# Designing a minibinder against a plant LYR protein

Our target was a Complex 1 LYR protein domain-containing protein from land plants, the Embryophyta, and the sequence here may be just one domain of it. The site was a largely helical surface that mixed aromatic, aliphatic and charged side chains.

Here is the target: MAGVAAPSPTRTRELFRTLLREGRKFSNYNVREYVKRRTIEGFKENKNVSDPSALAAAYDYGVKQLEIIKRQVIVYNLYAPAVKNIMDLKISKPTTS

And here is the starting minibinder, 81 residues long: PSPSAIFEERMNAVLNAKTEKERKKRFKKLKEAAKSLIDAAKGSSKPLAKKFASIDVDEFDEDNLLTLIFMFQALIALLNN

Structure prediction before any mutation:
């Protein structure tokens, strides 16, 4: 399929900042460092890429990773005071914090 | 070492893997530790822990690493109480 446009530099920078911001929300040190490392490595690997289709694919991958991270942060943070409260996620309503 | 300690050790090994090949190998070992925790859940007297027994660990892939980690940390907390 032809015509996939590269993301703008502004959209790419916003995705990078958002990934880092969401990743900092994890309380587990190794998870925070893992997400930070993978985010930085992913953007460094694409720093010199000029092909619009390759840049679009990398951006889409980053968006998918952001969706995964947001879901995991929400689950963890809603029940973070005790890991045992994660079990109630299947039957719990979204909380007001 | 306890099953909980084995899971956490393998969890950290996956998180710190430097190559895709090593990460895949370590992820397989993490899934083995997760299956051992499911066996413990089947034997638990706690109803909430027993609900974990229906989890199909083999359906997880590396893109779901964090989901697997969080679910099994919750199970560990239930088994240790």
């Amino acid at each position: 399929m032809a015509g996939v446009a590269a993301p703008s530099p502004t959209r790419t920078r916003e995705l990078f900042r958002t990934l880092l911001r969401e990743g900092r929300k994890f309380s587990n040190y190794n998870v925070r460092e893992y997400v930070k490392r993978r985010t930085i490595e992913g953007f460094k690997e694409n720093k010199n890429v000029s092909d619009p289709s390759a840049l679009a694919a990398a951006y889409d991958y980053g968006v998918k990773q952001l969706e995964i991270i947001k879901r995991q942060v929400i689950v963890y943070n809603l029940y973070a005071p005790a890991v045992k409260n994660i079990m109630d996620l299947k039957i719990s309503k979204p909380t007001t914090s | 070492p306890s099953p909980s300690a084995i899971f956490e050790e393998r969890m950290n090994a996956v998180l710190n893997a430097k190559t895709e090949k090593e990460r895949k190998k370590r992820f397989k070992k993490l899934k083995e530790a997760a299956k051992s925790l499911i066996d413990a859940a089947k034997g638990s007297s706690k109803p909430l822990a027993k609900k974990f027994a229906s989890i199909d660990v083999d359906e997880f892939d590396e893109d779901n690493l964090l989901t697997l980690i969080f679910m099994f940390q919750a199970l560990i907390a239930l088994l240790n109480n």

Keep in mind that every structure and outcome here was computed, and none was verified by experiment.

At the start, N12 on binder helix 1 hydrogen-bonded to target N30, while binder L15 lay against target N30, V31 and Y34. From binder helix 4, L65, L66, T67 and F70 met a target surface made of F26, V31, Y34, Q72 and Y76. Each trial mutated the best design so far, which I'll call the reference.

## The edge near target N30, and a binder loop

Trial 1 paired N16Q with N80H. After these mutations, the binder was predicted to hold the target more tightly than the starting design did. On binder helix 1, N16 had only grazed target R37. Q16 rested against target N30 and hydrogen-bonded to it, and the pose shifted. Position 80, on helix 4, had no lasting contact before or after. Glutamine's extra reach may have helped, but the mutations weren't tested separately. Both went into the new reference.

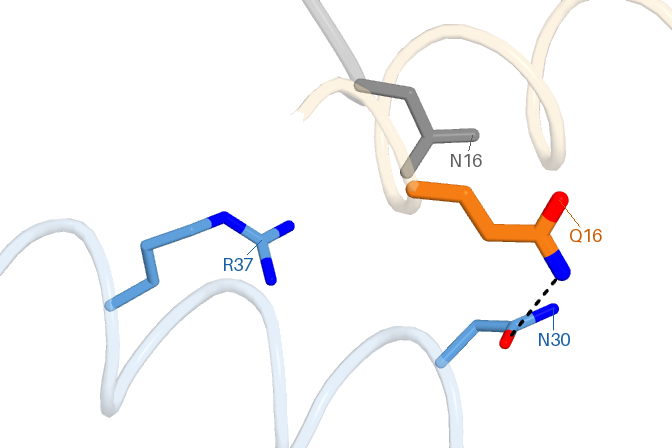
Here is N16Q, with the old side chain gray, the new one orange, and target N30 and R37 blue. In every panel, a dashed line is a polar contact in that particular model; some don't hold up in repeat predictions, and the text doesn't count them.

Here was the call for trial 2, I55S: predicted binding was flat. The pose shifted, but neither isoleucine nor serine engaged the target from this binder loop, which probably explains the indifference. The reference kept I55.

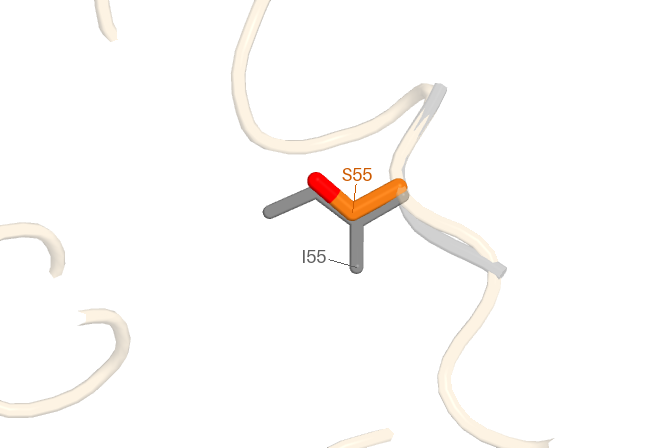
This is I55S, with the old binder laid onto the new pose and no target residue in range.

## The charged patch and the target's C-terminal stretch

In trial 3, R23D and D61Q within the binder strongly disfavored predicted binding. R23, on binder helix 2, had formed a salt bridge with target E41 and leaned on target R38 despite their shared positive charge. D61, in a binder loop, had no regular partner. The variant couldn't be placed reliably on the target. Aspartate may have repelled E41, though this pair couldn't establish that, and both mutations were dropped.

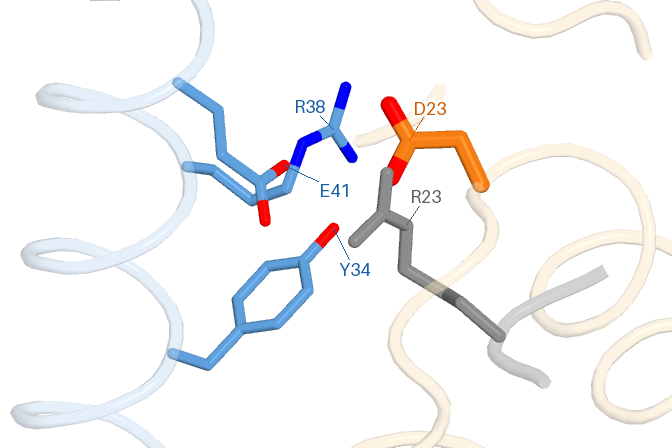
R23D is laid onto the earlier pose, beside target Y34, R38 and E41.

Trial 4, E8I with Q73N, is worth a look because it improved modelled binding. On binder helix 1, E8 had made no steady contact, whereas I8 settled against target M87. On helix 4, Q73 had brushed target Y76, and N73 now met target V83. As the pose shifted, binder I69 reached Y76, binder L66 and F70 gained backbone hydrogen bonds to it, and L66 left target Q72. A greasy isoleucine suits methionine better than a glutamate does, but the credit belongs to the pair. This became the reference.

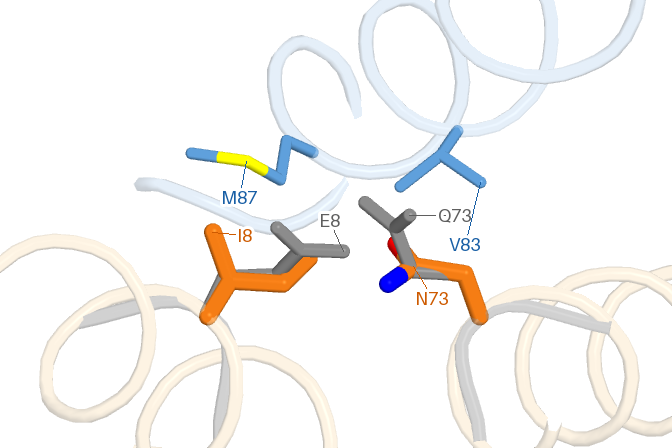
Q73N and E8I appear with target V83 and M87, the old binder laid onto the new pose.

## Around target R37, R38 and Y76

After A17G and R23L in trial 5, the binder was expected to hold on far more loosely than the reference. A17, in a binder loop, had made a backbone hydrogen bond to target R37, and binder R23 had paired with target E41. No dependable pose emerged. Glycine may have loosened the loop, and leucine cannot form a salt bridge, so either could have mattered. Neither was kept.

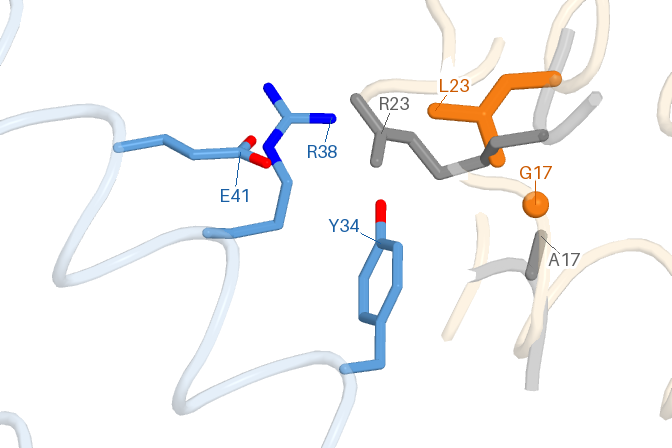
We see R23L and A17G with target Y34, R38 and E41.

The call for trial 6, K18L with I69L, was that computed binding fell sharply. In the binder loop, L18 still touched target R37 and removed the like-charge pairing that K18 had brought. On helix 4, however, L69 lost isoleucine's contact with target Y76, and the backbone hydrogen bonds from binder L66 and F70 to that tyrosine went too. Those losses plausibly outweighed any electrostatic relief, and the reference stood.

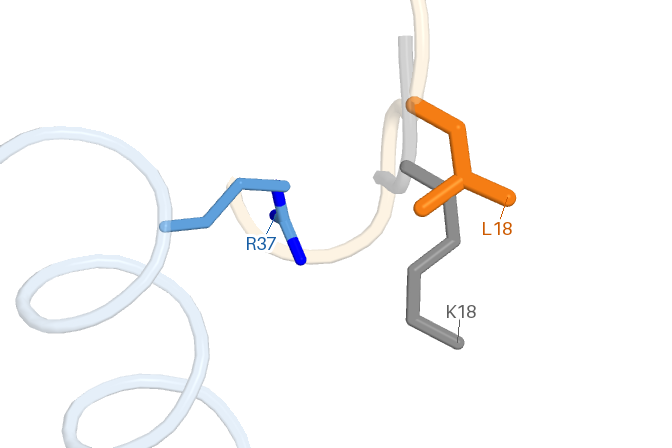
K18L is shown next to target R37.

In trial 7, D63V and F70L within the binding region heavily disfavored binding in the model. Binder loop residue D63 had made a salt bridge with target R38 and a hydrogen bond to target Y61, and valine offered neither. Binder F70 had covered target V75, Y76 and Y79, while L70 met Q72 and V75. Binder R23 also lost its bridge to target E41. Lost charge pairing and lost contact with Y76 are both reasonable suspects. The pair was discarded.

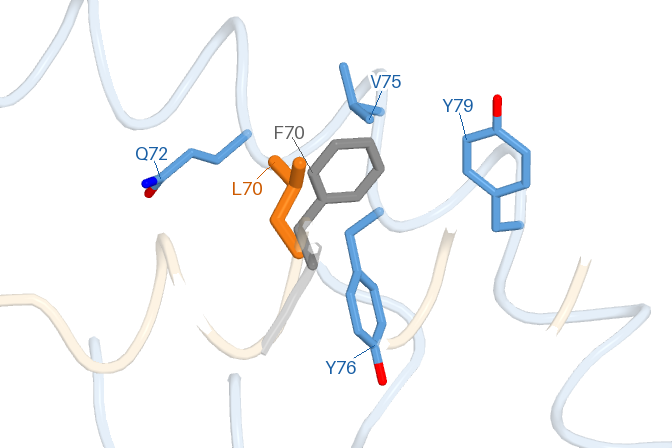
F70L sits among target Q72, V75, Y76 and Y79.

Trial 8, E62W, deserves a look because it impaired predicted binding. Either side chain at this binder loop position only skimmed target Y34 and R38. But next door, binder D63 lost its salt bridge to R38, even as binder L66 gained contact with target F26. My reading is that the bulky ring disturbed a useful neighbor. E62 stayed.

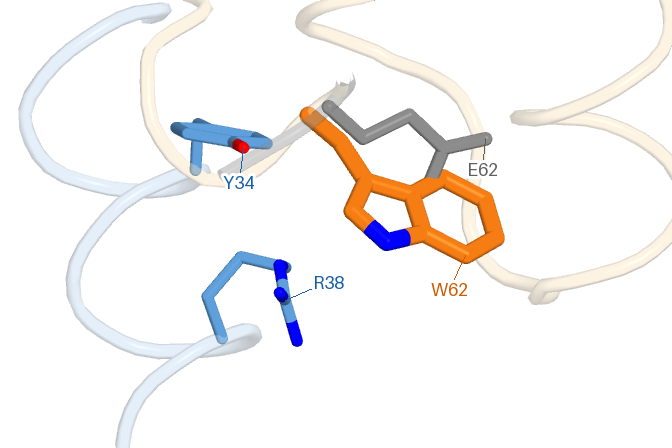
Here is E62W near target Y34 and R38.

After trial 9's R23Q and I69R, the binder's predicted grip was much looser than the reference's, with no trustworthy pose to inspect. Glutamine lacked the charge with which binder R23 had engaged target E41, and arginine put a charge where binder I69 had lain against target Y76. Either might have been costly, and neither went forward.

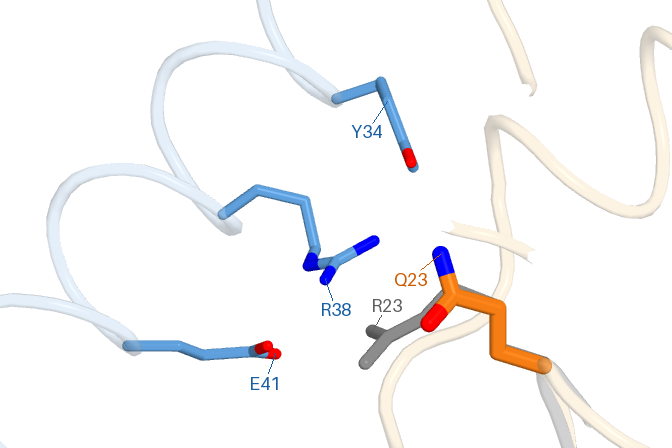
R23Q is overlaid on the earlier pose, with target Y34, R38 and E41.

Here was the call for L15Q with I69F, trial 10: modelled binding was far down. Binder L15 had nestled against target N30, V31 and Y34, with a backbone hydrogen bond to R37. The variant had no convincing placement. Polar glutamine probably suited that partly greasy patch poorly, and phenylalanine may have crowded target Y76 where I69 had fitted. The reference was unchanged.

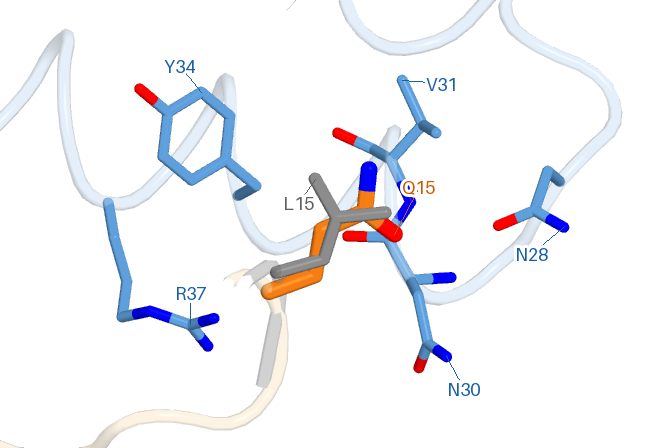
L15Q is laid onto the earlier pose among target N28, N30, V31, Y34 and R37.

In trial 11, R23E alone within the binding region strongly disfavored computed binding. It put a negative charge where arginine had paired with target E41, and the pose became uncertain. You might have expected nearby target R38 to welcome a glutamate. Yet acidic, neutral polar and greasy replacements had all accompanied large losses, suggesting that arginine's charge or reach mattered in these designs. R23 was retained.

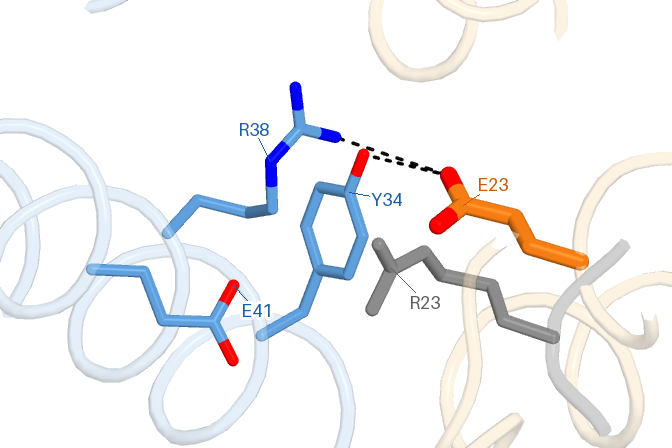
R23E appears with target Y34, R38 and E41.

## The helix 4 face and the binder's periphery

Trial 12, F70V, merits a look because it greatly improved predicted binding. On binder helix 4, phenylalanine had contacted target V75, Y76 and Y79, with a backbone hydrogen bond to Y76. Valine sat against Q72, V75 and Y76. Binder L66 gained target F26 and Q72, and binder I8 gained target V83, while binder K18 and R23 drew away from target R37 and R38, respectively. The compact, branched side chain may have let the helix seat more snugly. The larger leucine hadn't kept Y76, although it came with a second mutation. F70V joined the reference.

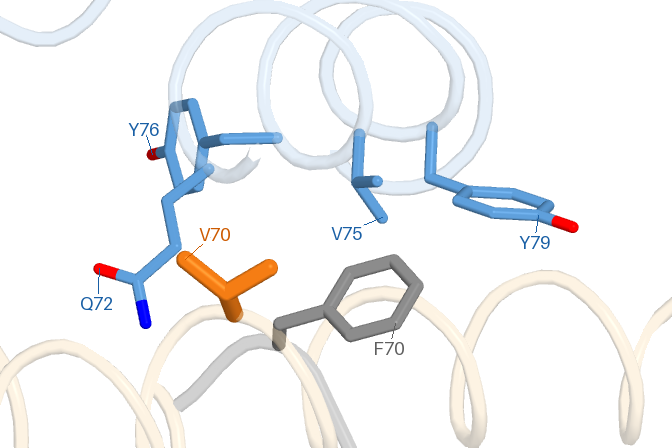
This is F70V against target Q72, V75, Y76 and Y79.

After F60Y in trial 13, the binder was predicted to hold on about as tightly as the reference. Neither ring made steady contact from this binder loop, so the added hydroxyl apparently had nothing to offer the target. Binder R23 moved back near target R38, and the reference kept F60.

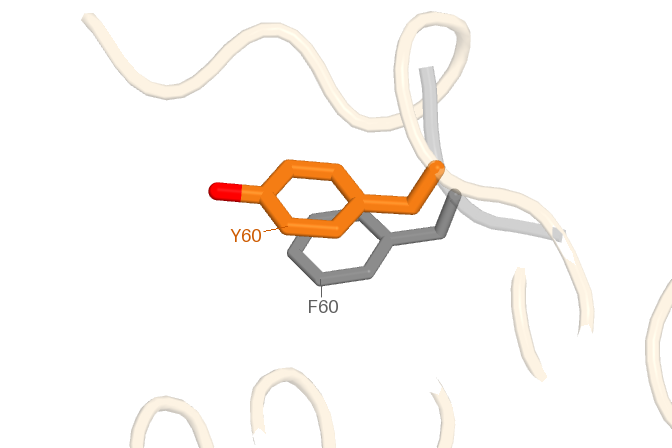
F60Y is shown with no target residue near enough to draw.

For trial 14, Q16S with V70F, the call was a steep drop in expected binding. Binder Q16 had hydrogen-bonded to target N30, but the shorter serine only grazed target R37. Restoring binder F70 traded target Q72 for Y79. The pose shifted, binder I69 and N73 lost target Y76, and binder I8 lost target V83. Binder R23 regained its bridge to target E41, which evidently wasn't enough. This fit the earlier preference for valine, though serine may have contributed. Both were set aside.

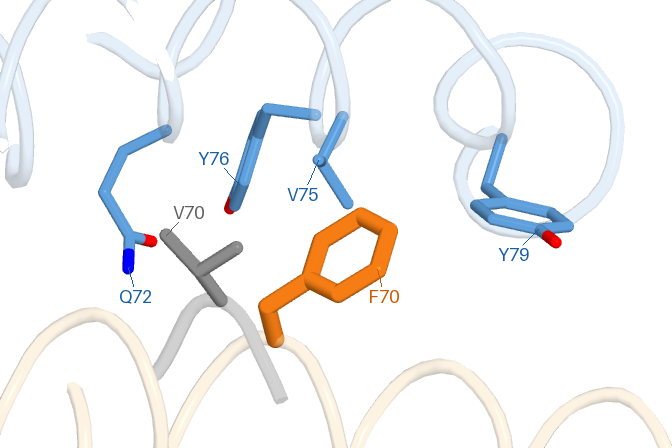
V70F is drawn with target Q72, V75, Y76 and Y79.

In trial 15, K21E and G43K within binder helix 2 had a neutral influence on modelled binding. Neither position engaged the target before or after, so the altered charges were presumably too remote to matter. They weren't carried forward.

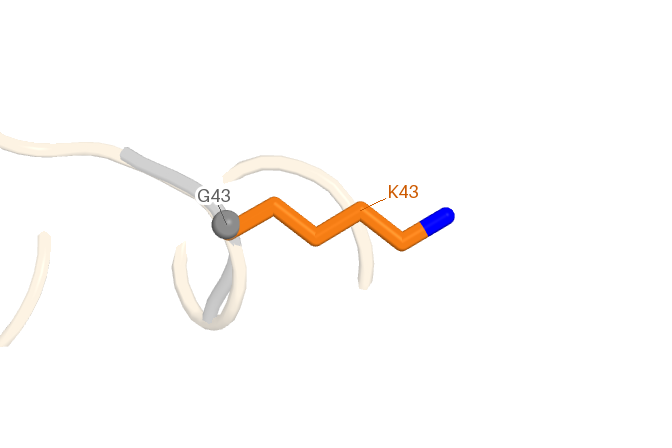
Here is G43K, with no target residue close by.

Trial 16, K21E by itself, is worth a look because it didn't move predicted binding. Lysine and glutamate alike had no stable target partner, and the result argued against two large effects cancelling in the previous trial. The reference stayed put.

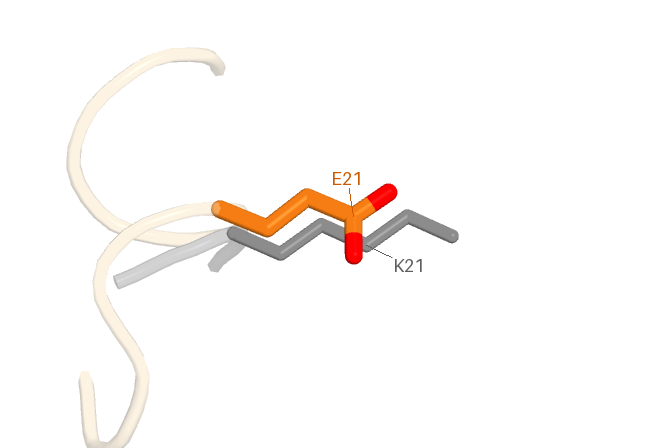
K21E appears without any target residue in range.

## Around target I86, and binder helix 2

After V70F and H80S in trial 17, the computed hold on the target was far looser than the reference's. In the reference, binder H80 had come to rest on target I86, and serine lost that contact. The binder adopted a different pose, with F70 against target V75, Y76, A80 and I86. Phenylalanine's bulk may again have prevented close seating, but serine's share couldn't be separated out. Neither mutation was adopted.

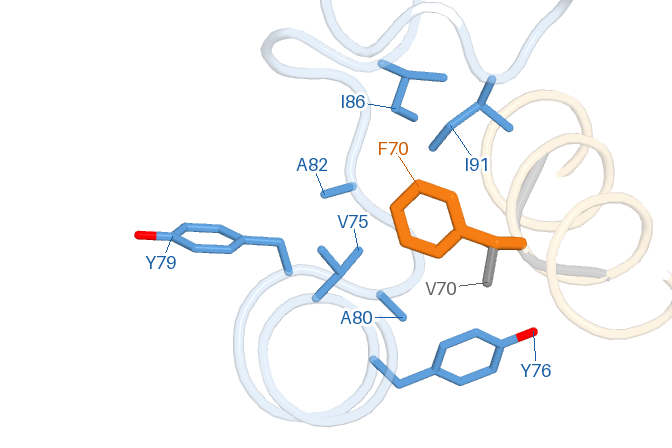
V70F is shown near target V75, Y76, Y79, A80 and I86, with the old binder laid onto the new pose.

Here was the call for trial 18, Q16S with H80S: predicted binding was down a long way. Binder Q16 lost its hydrogen bond to target N30, binder H80 lost target I86, and neither serine found a steady partner. Since V70 was still present, at least one of these longer side chains seems to have mattered in its own right. The reference kept both.

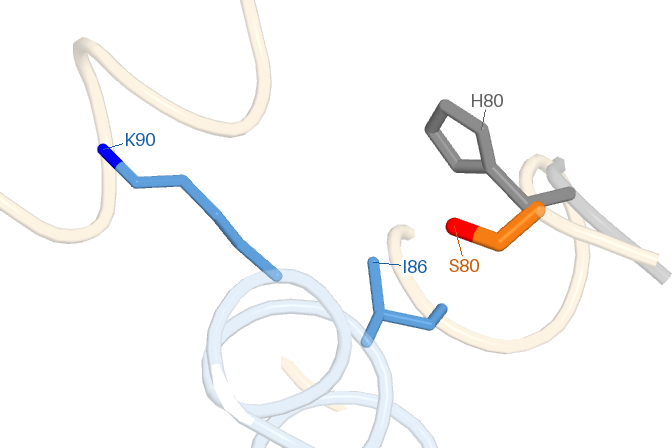
H80S sits beside target I86 and K90.

In trial 19, E20K on binder helix 2 had a neutral influence on expected binding. Neither side chain held a target contact, which probably made the charge reversal tolerable, although binder R23 edged toward target R38. The reference remained as it was.

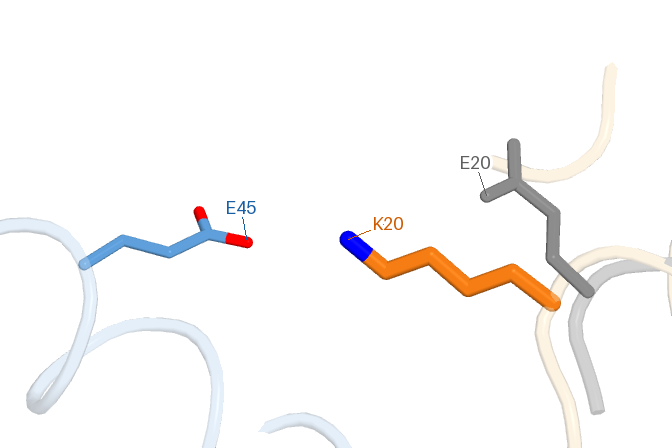
E20K is drawn with target E45.

## The whole interface

The best design came from trial 12 and carried E8I, N16Q, F70V, Q73N and N80H. It was predicted to bind far better than the start, with a confidently modelled interface.

Here is its sequence: PSPSAIFIERMNAVLQAKTEKERKKRFKKLKEAAKSLIDAAKGSSKPLAKKFASIDVDEFDEDNLLTLIVMFNALIALLHN

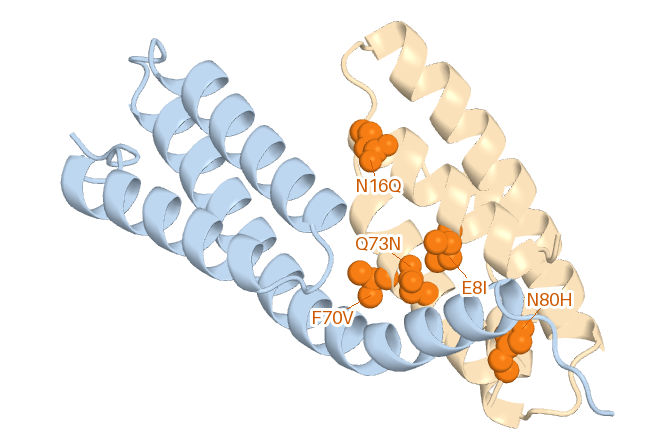
In the whole final complex, the target is pale blue, the binder is pale orange, and side chains changed from the start are orange spheres.

So what does this target want? Along binder helix 4, the predictions favor hydrophobic side chains that fit closely: L65 on target Y34, L66 on F26 and Q72, I69 on Y76, and, most clearly, a compact valine at 70 against Q72, V75 and Y76. Further along, binder N73 meets target Y76, binder A74, A77 and L78 cover target Y79, and binder I8, I76 and H80 cover target V83, I86 and M87.

Around that core, they favor binder L15 against target V31 and Y34, amides at binder 12 and 16 to hydrogen-bond with target N30, and an acid at binder 63 for target R38. Arginine remains the safer choice at binder 23, although its salt bridge was not a steady part of the final interface.

They argue against phenylalanine at binder 70, tryptophan at 62, glutamate at 23, and shrinking both 16 and 80 to serine. Replacing binder L15, D63 or I69 also looks risky, though those were only changed alongside other mutations. Positions off the interface, such as binder 20, 21, 43, 55 and 60, offered no predicted gain.